The target was a bacterial DUF167 domain-containing protein.

Target sequence: MQKKISVAVKTGSKIEGYKILDDGTLKISIKERPVENKANEAVIRKIAEIYDTPKNKITIKTGLKSKNKIVVIDE

Starting nanobody, numbered sequentially along the chain: QVQLQESGGGLVQPGGSLRLSCAASGDTFSIGALGWYRQSPGKQRELVATILEGGSTIHVYSVKGRFTISRENAKNAWYLQMNSLKPEDTGVYYCHALTQTFRKSWGQGTQVTVSS

Co-folded model of the target and the binder:
């Protein structure tokens, strides 16, 4: 079963955090700078922690170069 | 800053049911995700189920259809309803909270024993 979530990413934050909005969007603030590989890897790690799911079940489906992403989680 | 206390464990026969409760205190509005984990003798602690702010749930395959995680916001309480219990479900059950700033808290654990 796959779960699709909308993710809004803020990079370069001094304090990391997340919030799940009423519409299901996951807002994530990460400390990594907006270098594509580092930011995307950090997003996957944080989603794995929030959803308690192995990283290999998490894929960024759209928005690899965007702050607004669609992420798929295989349950 | 978040304190967790489990209750509801005990001895039950195979096929029986238990309901575990996790009461949270402290900065409970900061909790973004809460999960149940279990540790069987000689094994590492493993995830059982997680519920997120917003109500989305995740159950591991071995308990899917038998266990249900739920949240009662008015009481700052989370539950694990455990049905059709098997001897392999025996272990210490812990609740775990992940705050919105990625801080973790664990309860002390409650023993569940499924035996004839």
């Amino acid at each position: 079963m796959q779960k699709k979530i909308s993710v809004a990413v803020k990079t370069g934050s001094k304090i990391e955090g997340y919030k799940i909005l009423d519409d299901g969007t996951l807002k994530i603030s990460i400390k990594e700078r907006p270098v594509e590989n580092k930011a995307n890897e950090a997003v996957i790690r944080k989603i794995a922690e929030i959803y308690d799911t192995p990283k290999n079940k998490i894929t960024i489906k759209t928005g690899l170069k965007s702050k607004n992403k669609i992420v798929v989680i295989d349950e | 800053q978040v304190q967790l206390q489990e209750s509801g464990g005990g001895l039950v026969q195979p096929g029986g049911s238990l309901r575990l409760s996790c009461a949270a205190s402290g900065d409970t509005f900061s909790i973004g995700a809460l999960g149940w984990y279990r540790q069987s003798p000689g094994k590492q602690r493993e995830l059982v189920a997680t519920i997120l702010e917003g109500g989305s749930t995740i159950h591991v395959y071995s308990v899917k259809g038998r266990f249900t995680i739920s949240r009662e916001n008015a009481k700052n309480a989370w539950y694990l309803q455990m049905n059709s219990l098997k001897p392999e479900d025996t272990g210490v059950y812990y609740c775990h909270a992940l705050t919105q700033t990625f801080r973790k808290s664990w309860g002390q654990g409650t023993q569940v024993t499924v035996s004839s």

Every structure and outcome here came from computation, not from measurement.

## Mutant 1: Ala33 and Ile58

We began with the binder's Ala33 to Glu and Ile58 to Met. Ala33, in CDR1, hydrogen-bonded through its backbone to target Tyr18, while Ile58, in CDR2, rested against target Tyr51. The pair rendered the binder far less potent in prediction than the starting design, our reference. Both new residues merely grazed the target, and binder positions 33, 98 and 99 lost their backbone bonds to Tyr18. Perhaps glutamate's charge disturbed that site.

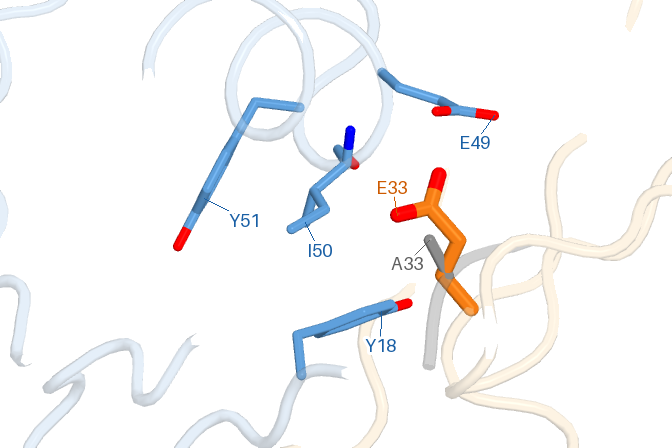
Ala33 to Glu, with the old side chain gray, the new one orange, and target Tyr18, Glu49, Ile50 and Tyr51 blue. Dashes in these pictures mark polar contacts in a single prediction; a bond that most other predictions lack is treated as absent in the text.

## Mutant 2: Gly32 and Leu98

Next came Gly32 to Glu and Leu98 to Asp. Gly32, in CDR1, brushed target Tyr18. Leu98, in CDR3, bonded to that tyrosine through its backbone and lay against target Tyr18, Glu49 and Ile50. For predicted binding, this was very harmful. No reliable bound arrangement emerged, possibly because aspartate brought negative charge toward Glu49.

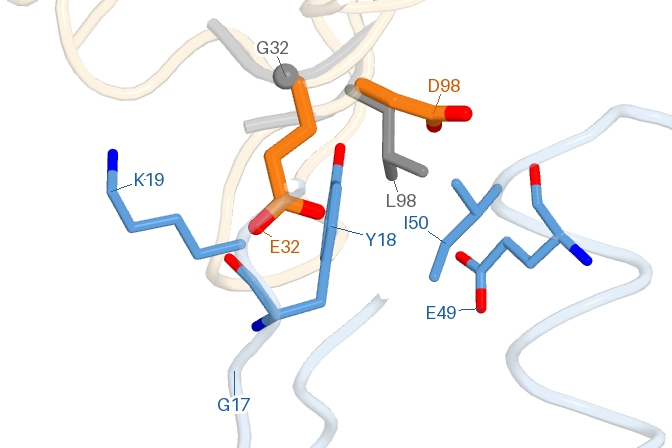
Leu98 to Asp and Gly32 to Glu, overlaid on the reference pose, near target Tyr18, Lys19 and Glu49.

## Mutant 3: Leu98

Leu98 to Ile moved just a branch in the side chain facing target Tyr18, Glu49 and Ile50. At a glance, it seemed to hurt modelled binding badly. The binder could not be placed with confidence, leaving no contacts to explain why.

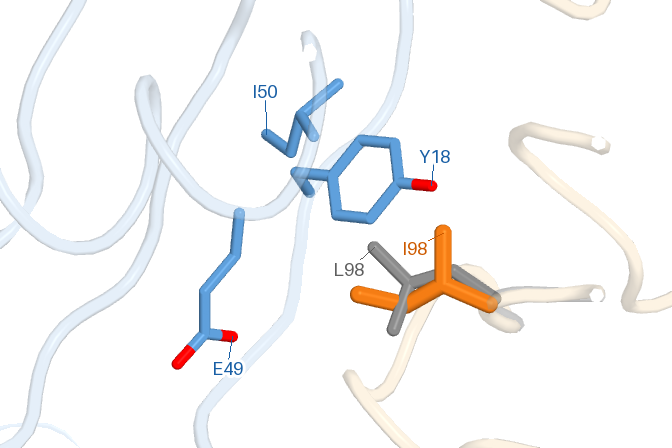
Leu98 to Ile beside target Tyr18, Glu49 and Ile50.

## Mutant 4: Ala33 and Phe102

Ala33 to Tyr, beside target Tyr18, came with Phe102 to His. That CDR3 phenylalanine had nestled among target Glu16, Gly17, Tyr18, Lys46 and Ile50. The computed verdict was a severely impaired binder. There was no dependable complex; crowding at 33 or a more polar ring at 102 could have been responsible.

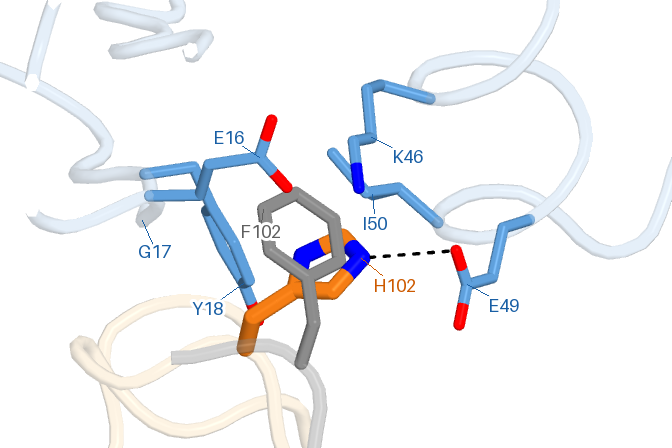
Phe102 to His among target Glu16, Gly17, Tyr18, Lys46 and Ile50.

## Mutant 5: Leu98 and Thr99

Leu98 to Arg and Thr99 to Leu replaced neighbors whose backbones bonded to target Tyr18. Were the binder to carry both, its predicted affinity would fall steeply. Arg98 bonded to the backbone of target Glu49 and Ile50, but binder positions 33, 98 and 99 lost their bonds to Tyr18, and binder Glu53 its salt bridge to target Lys19. The new contacts apparently could not compensate.

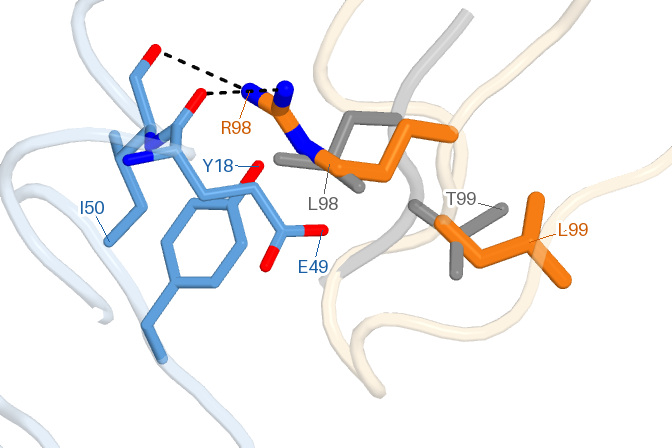
Leu98 to Arg and Thr99 to Leu with target Tyr18, Glu49 and Ile50.

## Mutant 6: Ile58 and Leu98

Ile58 to Asn and Leu98 to Lys put polar groups where hydrocarbon had met target Tyr51 and Tyr18, respectively. They left the binder less potent, as modelled. Asn58 skimmed target Asp52, while Lys98 formed a salt bridge with it and bonded to the backbone of target Glu49. Yet binder positions 33 and 98 lost their bonds to Tyr18, and binder Tyr37 its bond to Asp52, probably a poor exchange.

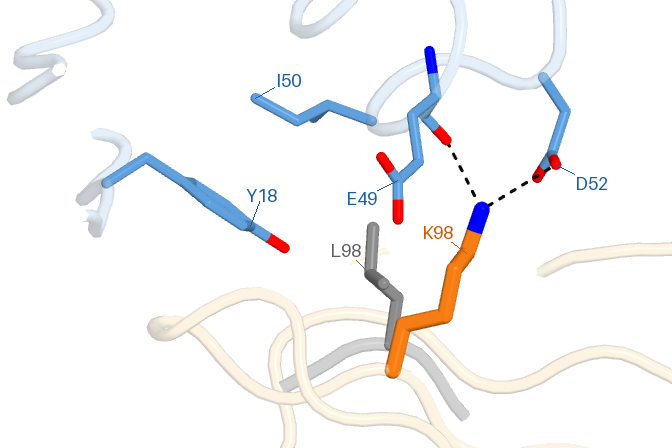
Leu98 to Lys near target Tyr18, Glu49, Ile50 and Asp52.

## Mutant 7: Glu53 and Gly54

In CDR2 came Glu53 to Ser and Gly54 to Asn. Glu53 had paired with target Lys19; Gly54 had no consistent partner. For predicted binding, this was beneficial, and the mutant became the reference. The salt bridge went, but Asn54 settled against target Ile20, and binder Phe102 reached target Ile28. Added packing may have outweighed the loss, though neither change was tested alone.

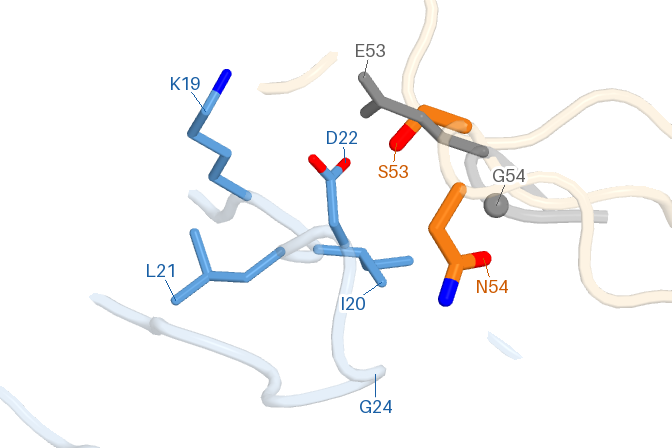
Gly54 to Asn and Glu53 to Ser alongside target Lys19, Ile20 and Leu21.

## Mutant 8: Gly32 and Thr99

On that background came Gly32 to Ala and Thr99 to His. Gly32 had grazed target Tyr18 and Ile20, and Thr99's backbone had bonded to Tyr18. In brief, the pair seemed to damage computed binding greatly. No trustworthy pose emerged; extra bulk near the tyrosine was one possible cause.

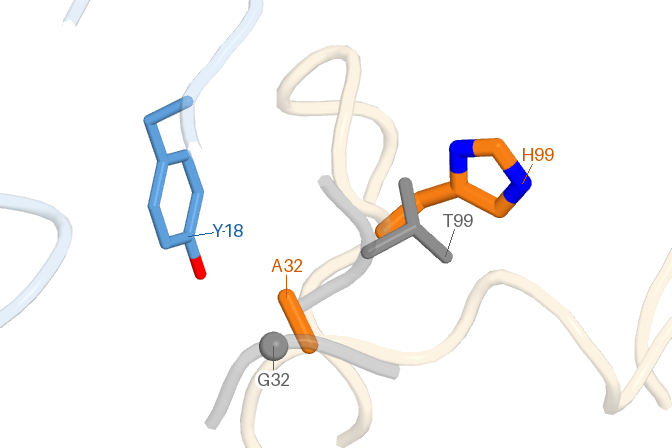
Gly32 to Ala and Thr99 to His around target Tyr18.

## Mutant 9: Asn54 and Phe102

Asn54 to Phe altered the contact with target Ile20, and Phe102 to Tyr added a hydroxyl to the ring beside target Tyr18, Ile28 and Ile50. The predicted verdict was an impaired binder. Phe54 hardly reached Ile20, Tyr102 traded Ile28 for target Glu49, and binder Lys104 lost its salt bridge to that glutamate. Any of these shifts might have mattered.

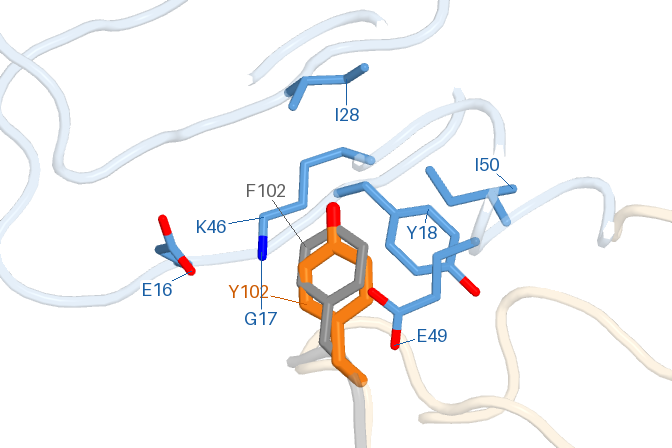
Phe102 to Tyr among target Tyr18, Ile28, Lys46, Glu49 and Ile50.

## Mutant 10: Leu98

Leu98 to Met offered target Tyr18, Glu49 and Ile50 a flexible, unbranched partner in place of leucine. With methionine there, affinity was expected to fall. Met98 touched the same residues but lacked the backbone bond to Tyr18, suggesting that side-chain shape helped position the main chain.

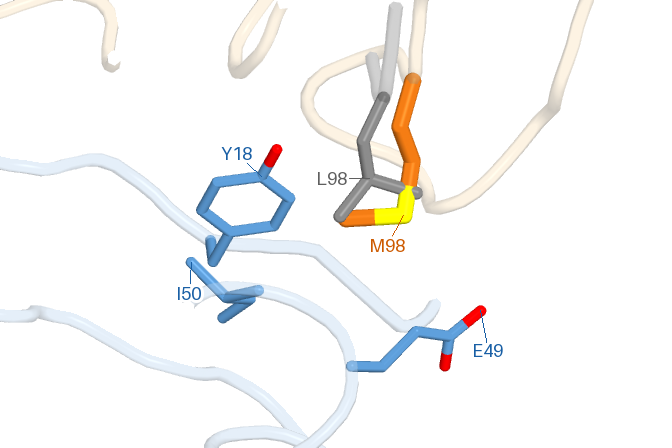
Leu98 to Met against target Tyr18, Glu49 and Ile50.

## Mutant 11: Gly32 and Ile58

Gly32 to Tyr and Ile58 to His introduced rings where glycine had skimmed target Tyr18 and Ile20, and isoleucine had leaned on target Tyr51. They rendered the binder much less potent in prediction. Tyr32 gained packing against target Tyr18 and Lys19, but His58 held no lasting contact. Losing Tyr51, or glycine's flexibility, may have cost more than the ring supplied.

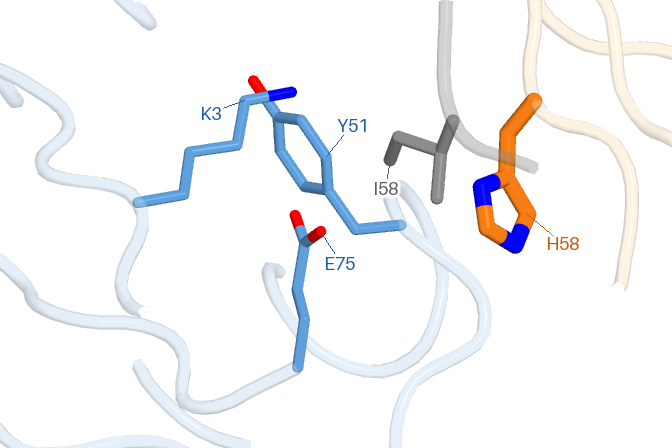
Ile58 to His with target Lys3, Tyr51 and Glu75.

## Mutant 12: Thr57 and Leu98

Thr57 to Tyr changed a residue that just reached target Lys3, and Leu98 to Arg revisited the contact with target Tyr18, Glu49 and Ile50. For modelled binding, this was very harmful. Tyr57 found no stable partner. Arg98 formed a salt bridge with target Asp52, but binder positions 33 and 98 lost their bonds to Tyr18. Again, a charge pair seemed a poor substitute.

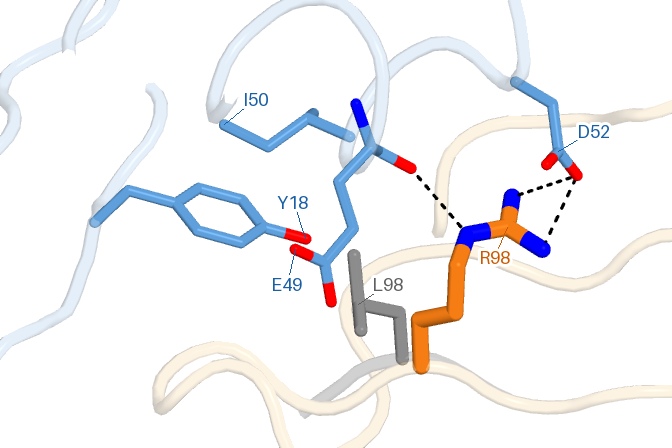
Leu98 to Arg near target Tyr18, Glu49, Ile50 and Asp52.

## Mutant 13: Ile58 and Leu98

Ile58 to Glu, at the contact with target Tyr51, accompanied Leu98 to Ile, beside target Tyr18, Glu49 and Ile50. On a quick look, predicted binding seemed about unchanged, and the reference stayed. Glu58 formed a salt bridge with target Lys3, although near the like charge of target Glu75. Ile98 kept the Tyr18 bond and Glu49 contact, and binder Asn54 bonded to the backbone of target Leu21. Since isoleucine alone had fared badly, Glu58 or the inherited CDR2 changes may have compensated.

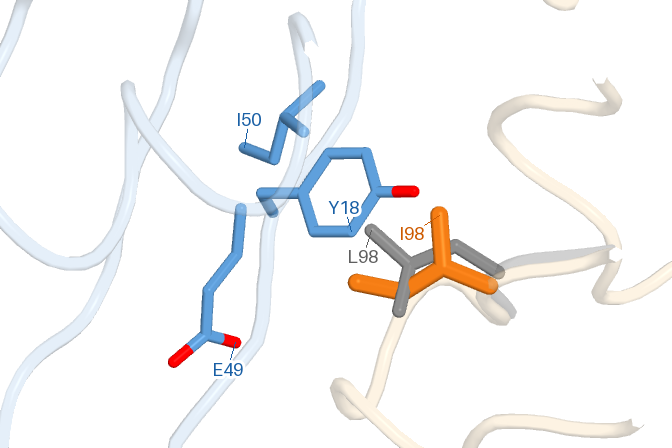
Leu98 to Ile facing target Tyr18, Glu49 and Ile50.

## Mutant 14: Thr101 and Phe102

Thr101 to His came with Phe102 to Tyr. Threonine had brushed target Glu16 and Gly17, while phenylalanine's contacts extended from those residues to target Ile28 and Ile50. The computed verdict was a weaker binder. His101 bonded to Glu16's backbone, but Tyr102 again lacked Ile28. Both mutants with Tyr102 had now lost ground, hinting that its hydroxyl was unwelcome.

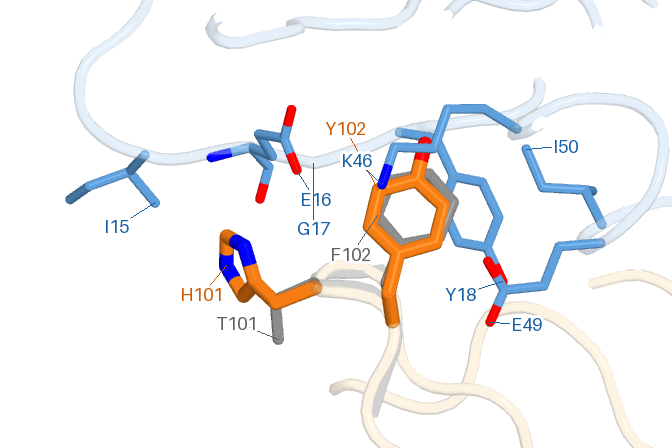
Phe102 to Tyr and Thr101 to His with target Glu16, Gly17, Tyr18 and Ile50.

## Mutant 15: Thr101 and Phe102

The same positions, facing target Glu16 and Gly17, then took Thr101 to Lys and Phe102 to Thr. Were the binder to carry these, its predicted affinity would drop sharply. No convincing complex appeared, plausibly because threonine could not fill the ring's space.

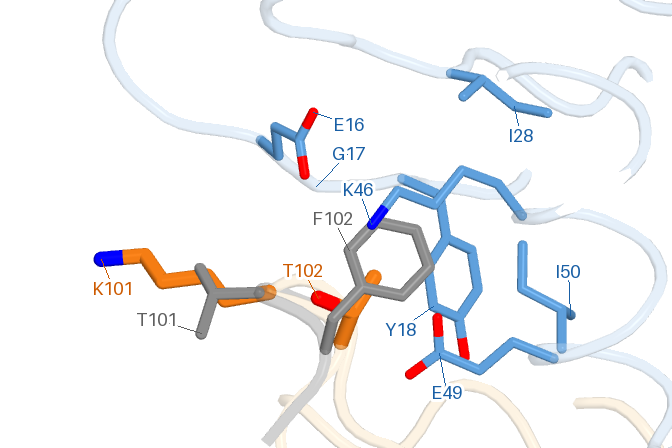
Phe102 to Thr and Thr101 to Lys among target Glu16, Tyr18, Ile28 and Lys46.

## Mutant 16: Ala33

Ala33 to Val modestly enlarged a residue whose backbone bonded to target Tyr18. It rendered the binder more potent in prediction and was carried into the reference. Val33 kept the bond and added packing against the tyrosine. Binder Asn54 also gained a bond to target Leu21's backbone, while binder Phe102 lost target Ile28. A compact hydrophobic group probably fitted where glutamate or tyrosine might not.

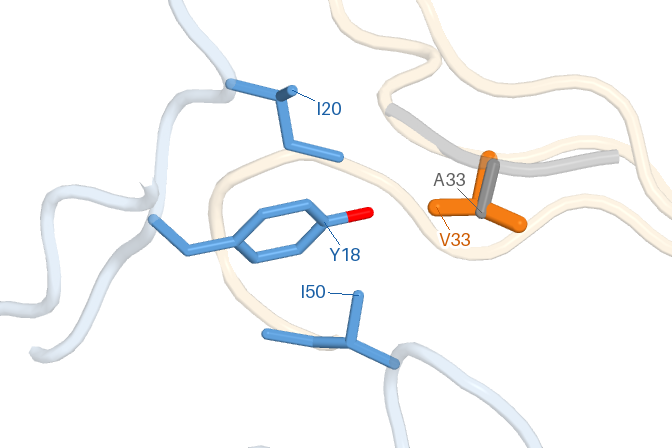
Ala33 to Val beside target Tyr18, Ile20 and Ile50.

## Mutant 17: Thr101

Thr101 to Arg lengthened a side chain in faint contact with target Glu16 and Gly17. For predicted binding, it was essentially inconsequential, and threonine stayed. Arg101 lay against target Ile15, presumably too peripheral a contact to matter.

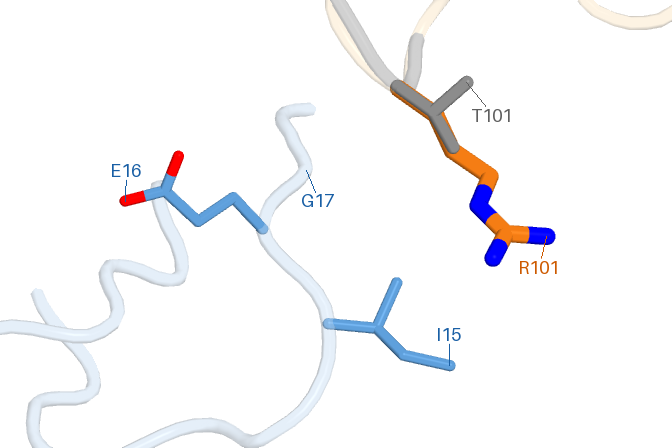
Thr101 to Arg near target Ile15, Glu16 and Gly17.

## Mutant 18: Leu98

Leu98 to Val shortened the side chain resting on target Tyr18, Glu49 and Ile50. In short, it seemed to hurt computed binding severely. Val98 kept the backbone bond but lost that packing, probably for lack of reach.

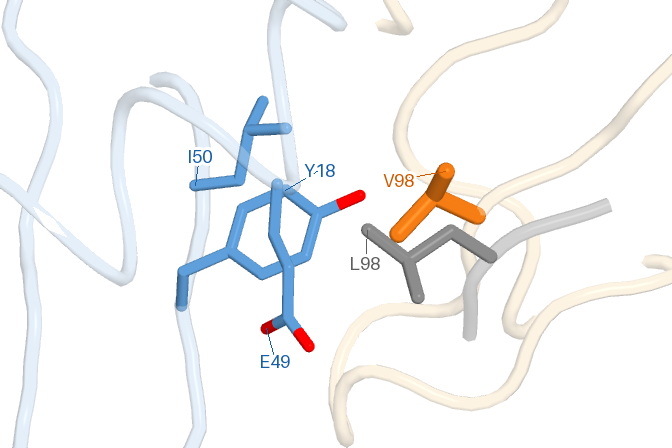
Leu98 to Val with target Tyr18, Glu49 and Ile50.

The best design overall was mutant 16, carrying Ala33 to Val, Glu53 to Ser and Gly54 to Asn. It was predicted to bind far better than the start, with a confidently modelled interface.

Final sequence: QVQLQESGGGLVQPGGSLRLSCAASGDTFSIGVLGWYRQSPGKQRELVATILSNGSTIHVYSVKGRFTISRENAKNAWYLQMNSLKPEDTGVYYCHALTQTFRKSWGQGTQVTVSS

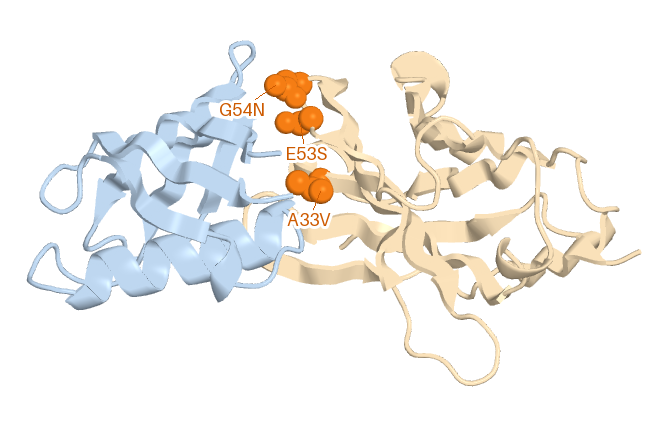
The final complex, with the target pale blue, the binder pale orange and the changed side chains as orange spheres.

So what did this target want? The predictions favored a binder that held target Tyr18 through backbone bonds from positions 33, 98, 99 and 100, with closely fitting hydrophobic side chains around it: compact valine at 33, leucine at 98 and probably phenylalanine at 102, which was never changed alone.

Around that center, the favored design set hydrophobic Leu52 and Ile58 against target Tyr51, and Leu52 and Asn54 against target Ile20, with the asparagine also bonding to target Leu21. Its framework residues Tyr37 and Leu47 met target Asp52, and its positive Lys104 paired with target Glu49. Binder position 101 tolerated arginine.

The predictions argued against charge or a shorter side chain at binder position 98 and, less certainly because the changes came in pairs, against replacing Gly32, adding charge or a large ring at 33, or making 102 smaller or more polar. New salt bridges never made up for losing the bonds to target Tyr18.